# Side-chain substitutions in a minibinder against an Arachis cullin domain

The target was a cullin N-terminal domain-containing protein from Arachis.

Target sequence: MMVKADAREAVITLINKEREGGQIDRFLLKNIVDIFVEVGLGKLDHYEQDFEIQMLDDTTNYYKSKGTIWIKVDSFQEYLSKALECLRKEKNRVSHYLHSSTWQKLYKVIF

Starting binder sequence: MASNKEILRQLANALKLLSPELKKYGEKGLKVAENGNEEEIFIALIEAFSKVARYYGLSIEEIEQVIESDEALEKFLDEVEEKAKQ

Modelled complex:
């Protein structure tokens, strides 16, 4: 129980480090995230409950903060261009170390 | 080029027609277009555009095409208005 929460928080921290341009070990993250999936034994309930819900909540807060900065600088079209670039990067993250089902949920949270 | 207020009106009117769930967001958008300041209109415009794009299932690439020029955006808004009436 405590180990799952520590692992979840570590992955979320590293995702945000990468969002800020930092270097992370994507292979290590994939191995950790895969454990959340494998514990479900063919079901995604553990991945969703123990990792994905909190990760999506954190992602919502992260991009809400970004949006307040972008609104001050840009036209409507420029704002959307920046948001789409972030979406493209998030899609790339899903393809490398998250479960594929997370993409649609990330899209809805960010866009 | 249409103003943010005018674009918000077009998207909000479409939202009112697209589904019962989206109707309340369209009504909110029209109130902001009438009574909001520039920042409130901008925020509402982003929200309205995102809801319309999600309703039609637009890909990242499709949205990029819509926003690449004023002409592309105007064409998109006209198409949405016509589709929403169907």
């Amino acid at each position: 129980m405590m180990v799952k929460a520590d692992a979840r928080e570590a992955v979320i921290t590293l995702i945000n480090k990468e969002r800020e341009g930092g270097q992370i070990d994507r292979f290590l993250l994939k191995n950790i995230v895969d454990i959340f999936v494998e514990v479900g034994l063919g079901k995604l309930d553990h991945y969703e409950q123990d990792f994905e819900i909190q990760m999506l909540d954190d992602t919502t807060n992260y991009y809400k903060s970004k949006g307040t900065i972008w609104i001050k600088v840009d036209s409507f079209q420029e704002y959307l261009s920046k948001a789409l670039e972030c979406l493209r990067k998030e899609k790339n993250r899903v393809s490398h170390y998250l479960h594929s089902s997370t993409w649609q949920k990330l899209y809805k949270v960010i866009f | 080029m249409a103003s943010n207020k005018e674009i918000l009106r077009q998207l909000a009117n479409a939202l009112k027609l697209l589904s019962p769930e989206l109707k309340k967001y369209g009504e909110k958008g029209l109130k902001v277009a009438e009574n909001g300041n520039e920042e409130e209109i901008f925020i509402a415009l982003i929200e309205a555009f995102s809801k319309v794009a999600r309703y039609y299932g637009l890909s990242i690439e499709e949205i990029e095409q819509v926003i690449e020029s004023d002409e592309a955006l105007e064409k998109f808004l006209d198409e949405v208005e016509e589709k929403a009436k169907q």

All structures and binding changes reported here are computational predictions, not experimental observations.

## 1. I43M and R54Y

With I43M and R54Y, the predicted interaction was essentially undisturbed. In binder helix 3, methionine lay against target I71 as isoleucine had, while tyrosine kept the arginine's contact with target K108 and also reached Y107. That extra contact brought no evident benefit, and the starting sequence remained the working design, the best so far and the basis for further substitutions.

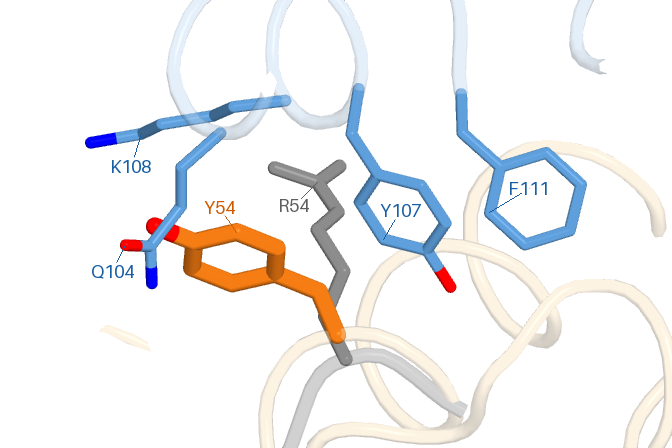
R54Y beside target Q104, Y107, K108 and F111, with the old side chain in gray, the new one in orange and target residues in blue. The close-ups each come from a single predicted structure, whose polar contacts are dashed; the description keeps to bonds found in a majority of the models.

## 2. F42Y and E64I

F42Y and E64I yielded a binder predicted to grip the target less firmly than the working design. Y42, in helix 3, retained the phenylalanine's packing against target I71, S75, F76 and Y79 and added hydrogen bonds to the backbone of D74 and S75. In helix 4, I64 still met target L84 but could not reproduce the glutamate's salt bridge with R88. Losing that charge pair may have outweighed the new bonds, although the substitutions were not tested separately.

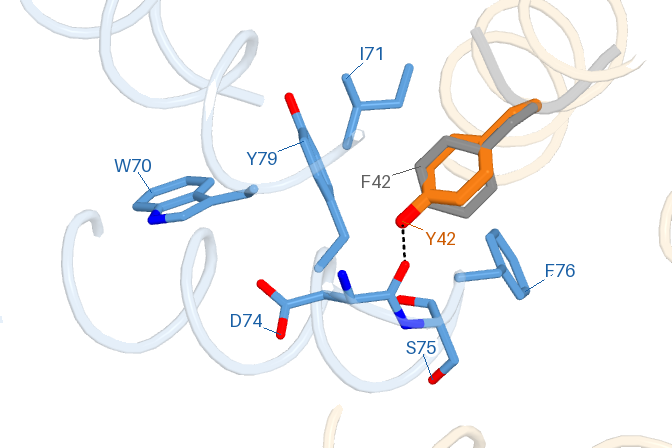
F42Y among target I71, D74, S75, F76 and Y79.

## 3. L45Y

As a variant of the working design, L45Y was predicted to be a far weaker binder. The original leucine, in helix 3, rested against target F76. The mutant could not be placed on the target with confidence, so its contacts were unknown. A larger, rigid ring bearing a hydroxyl may have fitted poorly into the space leucine had filled.

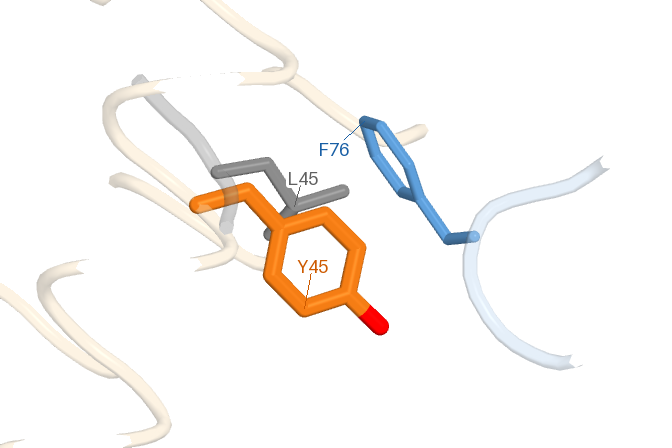
L45Y with target F76.

## 4. I43V and L45F

Together, I43V and L45F undermined the modelled interaction. The shorter valine still touched target I71, and phenylalanine still met F76. Elsewhere, binder I67 and S69 lost their backbone hydrogen bonds to target Q77, while D70 formed a hydrogen bond to it and I67 reached F76. This suggested a shift in how the binder sat, for which either substitution could have been responsible.

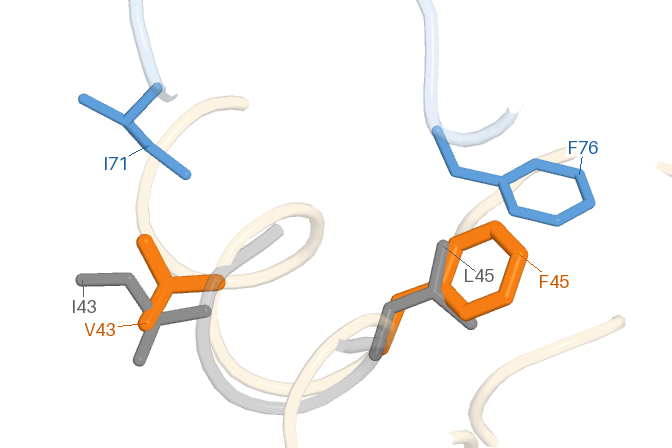
I43V and L45F with target I71 and F76.

## 5. I63L

I63L produced a binder expected to hold the target more firmly, and it became the working design. In helix 4, isoleucine had packed against target L84 and F111; leucine kept both and added Y107. Binder I67 also gained contact with L84, although I60 lost it and I46 lost target L80. Since the two isomers are similarly hydrophobic, the gain probably came from shape, with leucine's more distal branch better suited to this nonpolar patch.

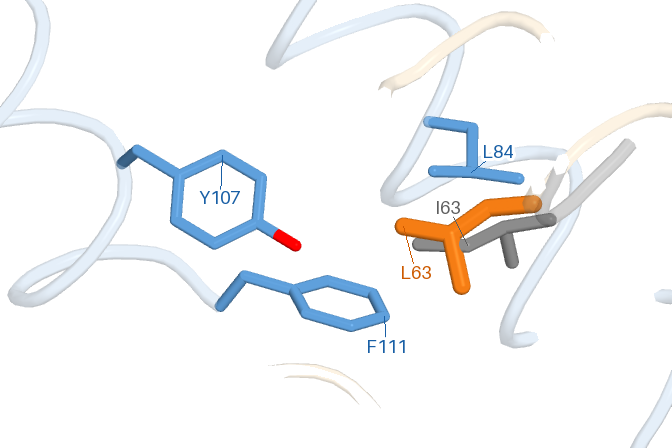
I63L with target L84, Y107 and F111.

## 6. L45I

The L45I mutant was computed to be a weaker binder than the working design. Isoleucine preserved the contact with target F76, but binder I67 lost its backbone hydrogen bond to target Q77, to which D70 now bonded, and E64 came away from target L84. Branching close to the backbone may have altered the local packing, suggesting that position 45 required a particular shape as well as hydrophobicity.

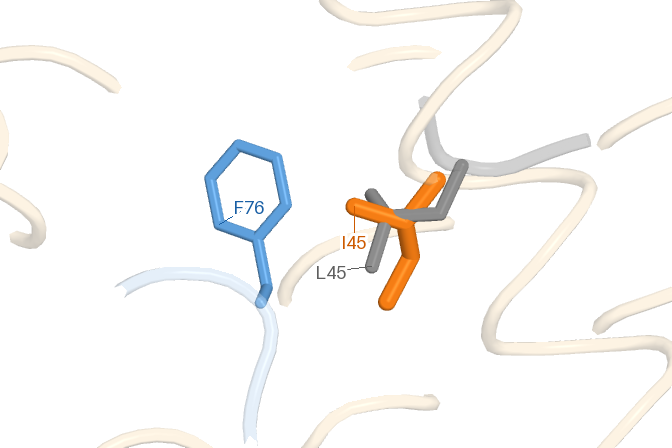
L45I with target F76.

## 7. L45R and L73A

L45R and L73A severely undermined the predicted interaction. Arginine still lay against target F76, but brought a charge to a nonpolar contact. In helix 5, L73 had covered target F76 and Q77, whereas alanine only grazed Q77. The binder also lost the backbone hydrogen bond from I67 to Q77 and a salt bridge from E61 to target R88. Both substitutions plausibly degraded the hydrophobic enclosure of F76, in unknown proportions.

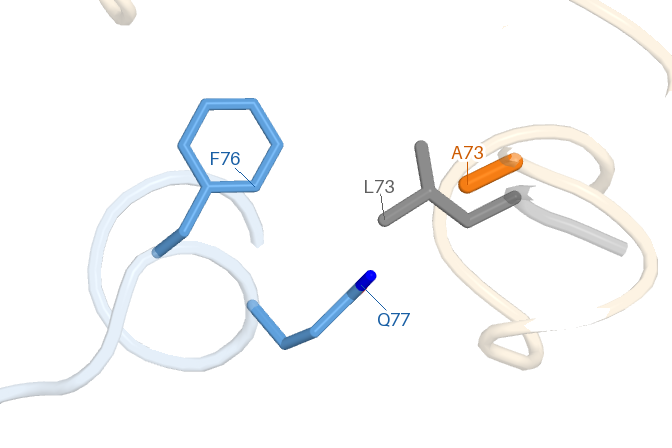
L73A with target F76 and Q77.

## 8. E39L and L63Y

E39L and L63Y gave a binder whose modelled grip was looser than that of the working design. Position 39, in helix 3, only brushed target I71 with either side chain. Y63 kept target L84 and F111, exchanged Y107 for L80 and L87, and hydrogen-bonded to the L80 backbone, while binder E61 lost its salt bridge with target R88. The tyrosine may have been too bulky despite its wider reach, but a cost from E39L could not be excluded.

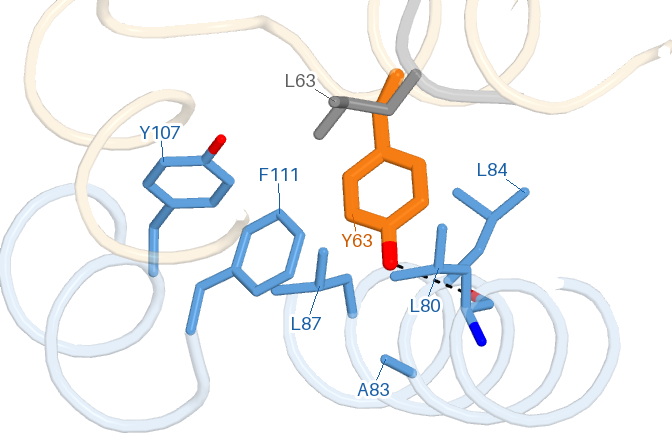
L63Y among target L80, L84, L87, Y107 and F111.

## 9. D70I

Relative to the working design, D70I was a weaker binder in the prediction. Neither aspartate nor isoleucine, in helix 5, made more than marginal contact with target Q77, so the direct contacts did not explain the decline. Indirect effects were possible: binder S50 lost contact with target F111, L73 with Q77, and E61 its salt bridge with R88.

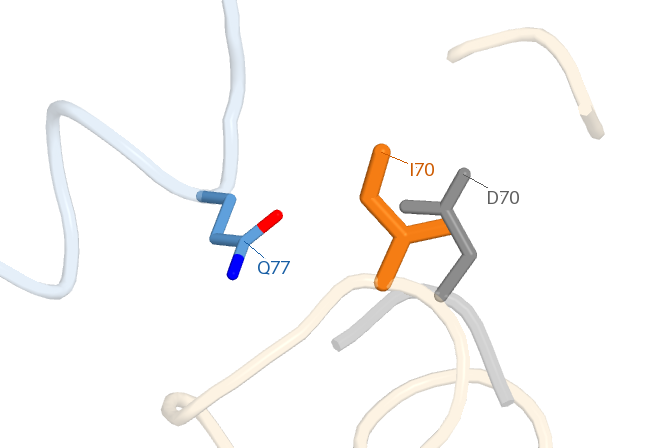
D70I with target Q77.

## 10. A53Y and I60Y

The combination of A53Y and I60Y weakened the computed interaction. In helix 3, Y53 kept the alanine's contact with target F111 and added packing and a hydrogen bond with Y107. In helix 4, Y60 retained target L87, K91 and W103, gave up R88, and gained L84 and Y107, including a backbone hydrogen bond to the latter. However, binder L63 lost target L84 and S50 lost F111. The two rings may have crowded their neighbours, though neither could be blamed individually.

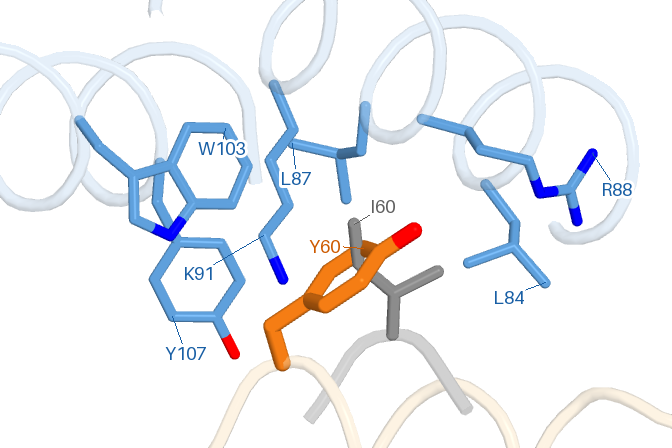
I60Y among target L84, L87, R88, K91, W103 and Y107.

## 11. L45W

L45W yielded a binder predicted to grip far less firmly than the working design. Leucine had fitted against target F76, whereas the tryptophan mutant had no reliable bound arrangement. The indole was probably too large. Aromatic, charged and β-branched replacements had all appeared in poorer mutants, consistent with a site closely matched to leucine.

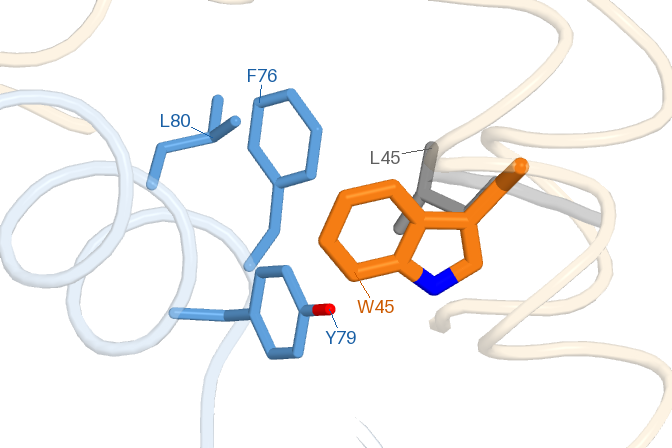
L45W with target F76, Y79 and L80.

## 12. R54Y

On its own, R54Y was predicted to bind about as effectively as the working design, and it was not adopted. In this background, arginine hydrogen-bonded to the backbone of target K108; tyrosine instead packed against Y107 and K108. The polar bond and the aromatic packing appeared to be of similar value, in agreement with the first mutant.

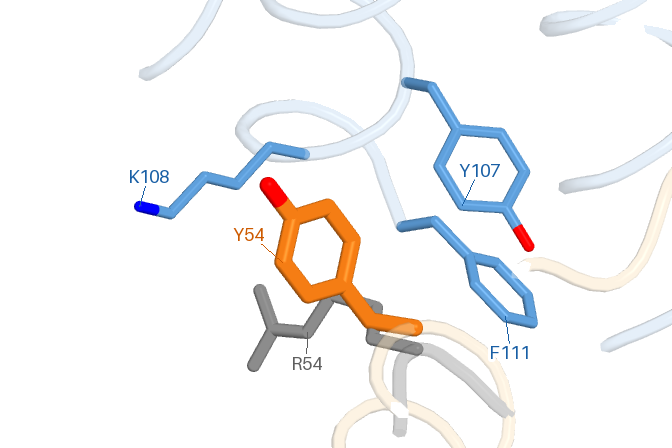
R54Y with target Y107, K108 and F111.

## 13. I7K and F42M

I7K and F42M reinforced the predicted interaction, and both entered the working design. In helix 1, I7 had made no persistent target contact, whereas lysine reached target F76, presumably through its aliphatic stem. M42 preserved the phenylalanine's contacts with target I71, S75, F76 and Y79, and binder I46 gained I71. Better coverage of F76, a more adaptable side chain at 42, or both could have accounted for the improvement.

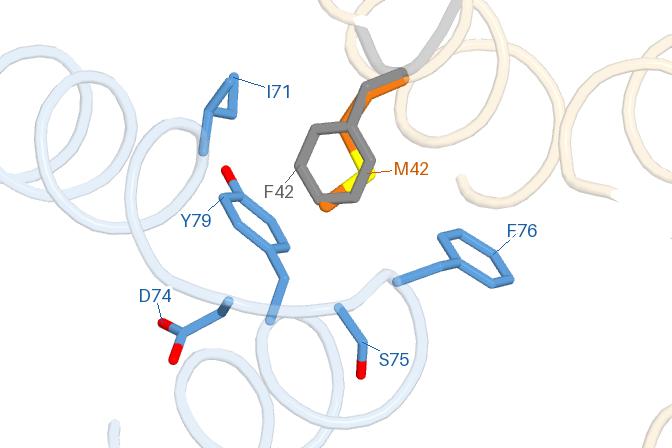
F42M among target I71, D74, S75, F76 and Y79.

## 14. A53L

A53L gave a binder modelled to grip more firmly than the working design, and it was carried forward. Both residues contacted target F111, but leucine offered the ring more nonpolar surface, probably filling space left by alanine without the bulk of tyrosine. Elsewhere, binder I60 regained target L84, E61 formed a salt bridge with K91, and L73 exchanged Q77 for L80, while I67 lost S81.

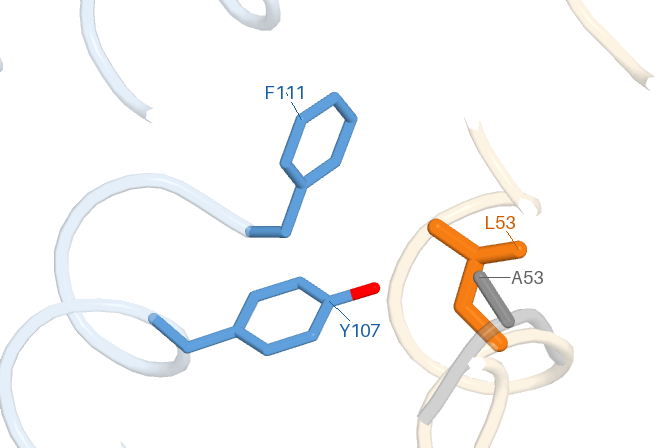
A53L with target Y107 and F111.

## 15. D70P

The D70P mutant was expected to be about as effective a binder as the working design, which was retained. Proline packed against target Q77, which aspartate had scarcely touched. Its ring may have been tolerated because position 70 lies at the start of helix 5, where proline is often accommodated and where isoleucine may have been less suitable.

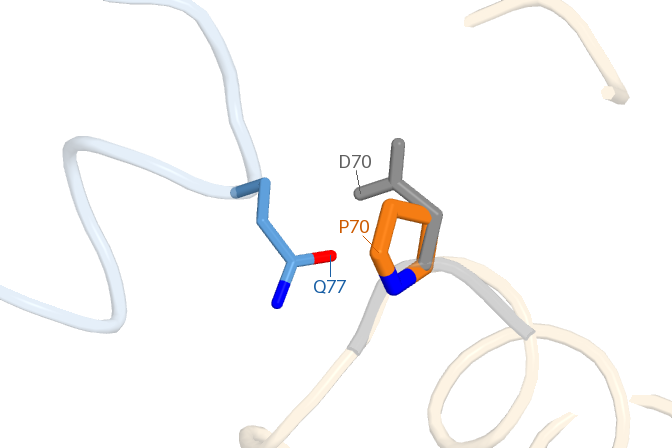
D70P with target Q77.

## 16. S59N

S59N left the computed interaction largely undisturbed and was not kept. In the loop between binder helices 3 and 4, serine and asparagine each made only glancing contact with target Y107. Exchanging one small polar residue for another at the margin of the interface probably changed little.

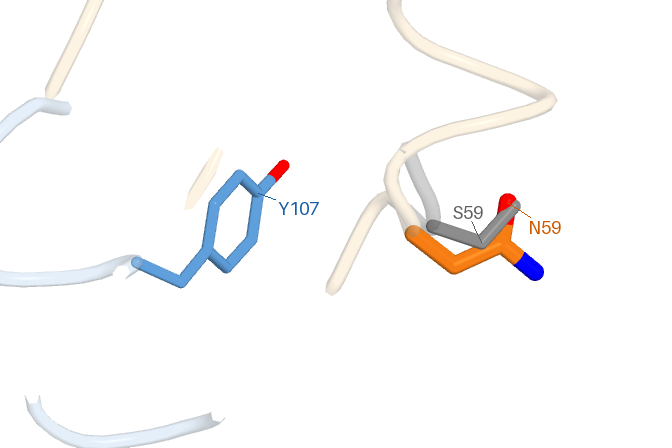
S59N with target Y107.

## 17. L63Q

L63Q resulted in a binder predicted to hold the target less firmly than the working design. Leucine had packed against target L84 and F111; glutamine kept L84 and hydrogen-bonded to Y107, but lost F111. Binder F49 also lost F111, and R54 its bond to the target K108 backbone. As with tyrosine at this position, a new hydrogen bond apparently did not compensate for giving up leucine's nonpolar fit.

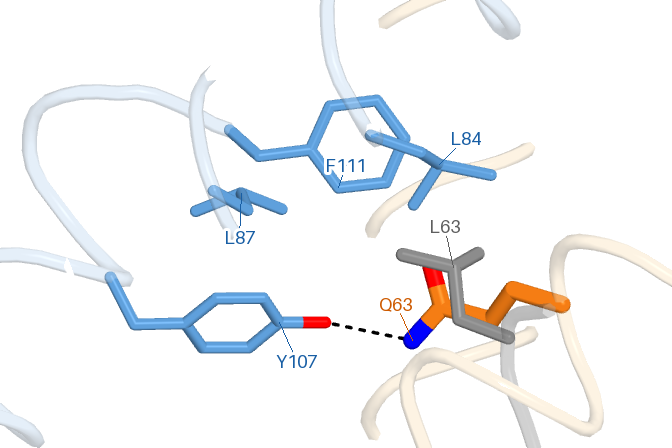
L63Q with target L84, L87, Y107 and F111.

## 18. I46W

As a variant of the working design, I46W was a much weaker binder in the model. Isoleucine, in helix 3, had contacted target I71, F76 and Y79. Tryptophan kept F76 and Y79 and extended to L80, A83 and F111, but lost I71, while binder K7 came away from F76. The large ring may have wedged into an already filled region and disturbed the surrounding packing.

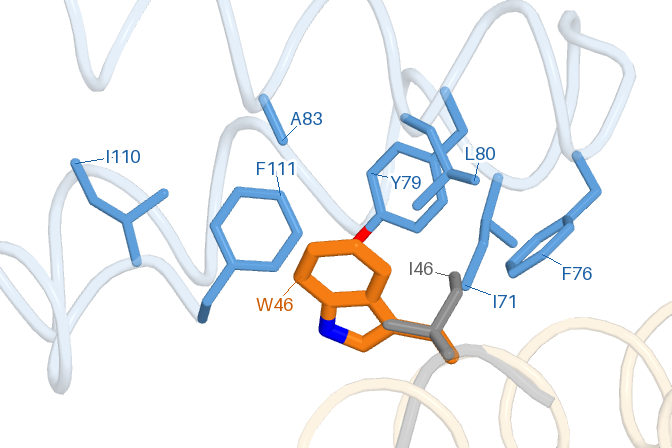
I46W among target I71, F76, Y79, L80, A83 and F111.

## The final design and the preferences of the target

The best design overall carried I7K, F42M, A53L and I63L. It was predicted to bind far more strongly than the starting sequence, with a confidently modelled interface.

Final binder sequence: MASNKEKLRQLANALKLLSPELKKYGEKGLKVAENGNEEEIMIALIEAFSKVLRYYGLSIEELEQVIESDEALEKFLDEVEEKAKQ

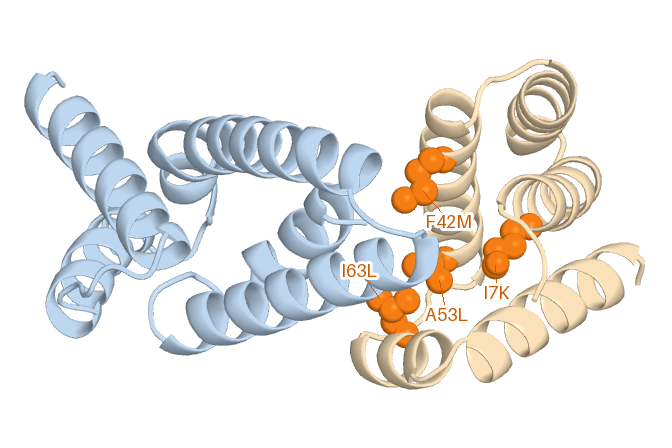
The final complex, with the target in pale blue, the binder in pale orange and the side chains that differ from the start as orange spheres.

The predictions favored close hydrophobic packing around target F76 and F111. Binder K7, M42, L45, I46, F49 and L73 surrounded F76, with M42, I43 and I46 also covering target I71. Leucine was preferred at 45 over every alternative tried, and isoleucine over tryptophan at 46. Lysine at 7 and methionine at 42 were supported only as a pair.

Target F111 was enclosed by binder F49, L53 and L63, and leucine at 53 and at 63 each improved predicted binding in isolation. Binder I60 extended the nonpolar surface to target L84, L87 and W103, while I67 covered L80. Polar contacts bordered this core: binder E61 and E64 paired with target K91 and R88, the backbones of L58 and I67 bonded to target Y107 and Q77, and S50 and R54 bonded to the target backbone near its C terminus. These contacts persisted in the final model, although their individual contributions were largely untested. Positions 54, 59 and 70 tolerated tyrosine, asparagine and proline, respectively, without gain.

The predictions argued against large aromatic rings at 45 and 46, a polar residue at 63 and isoleucine at 70. On the weaker evidence of paired substitutions, they also disfavored tyrosine at 42, 53, 60 or 63, a charge at 45, truncation of L73 and removal of the acid at 64. Overall, they favored medium-sized, well-fitted nonpolar side chains over bulkier or more polar ones that simply made additional contacts.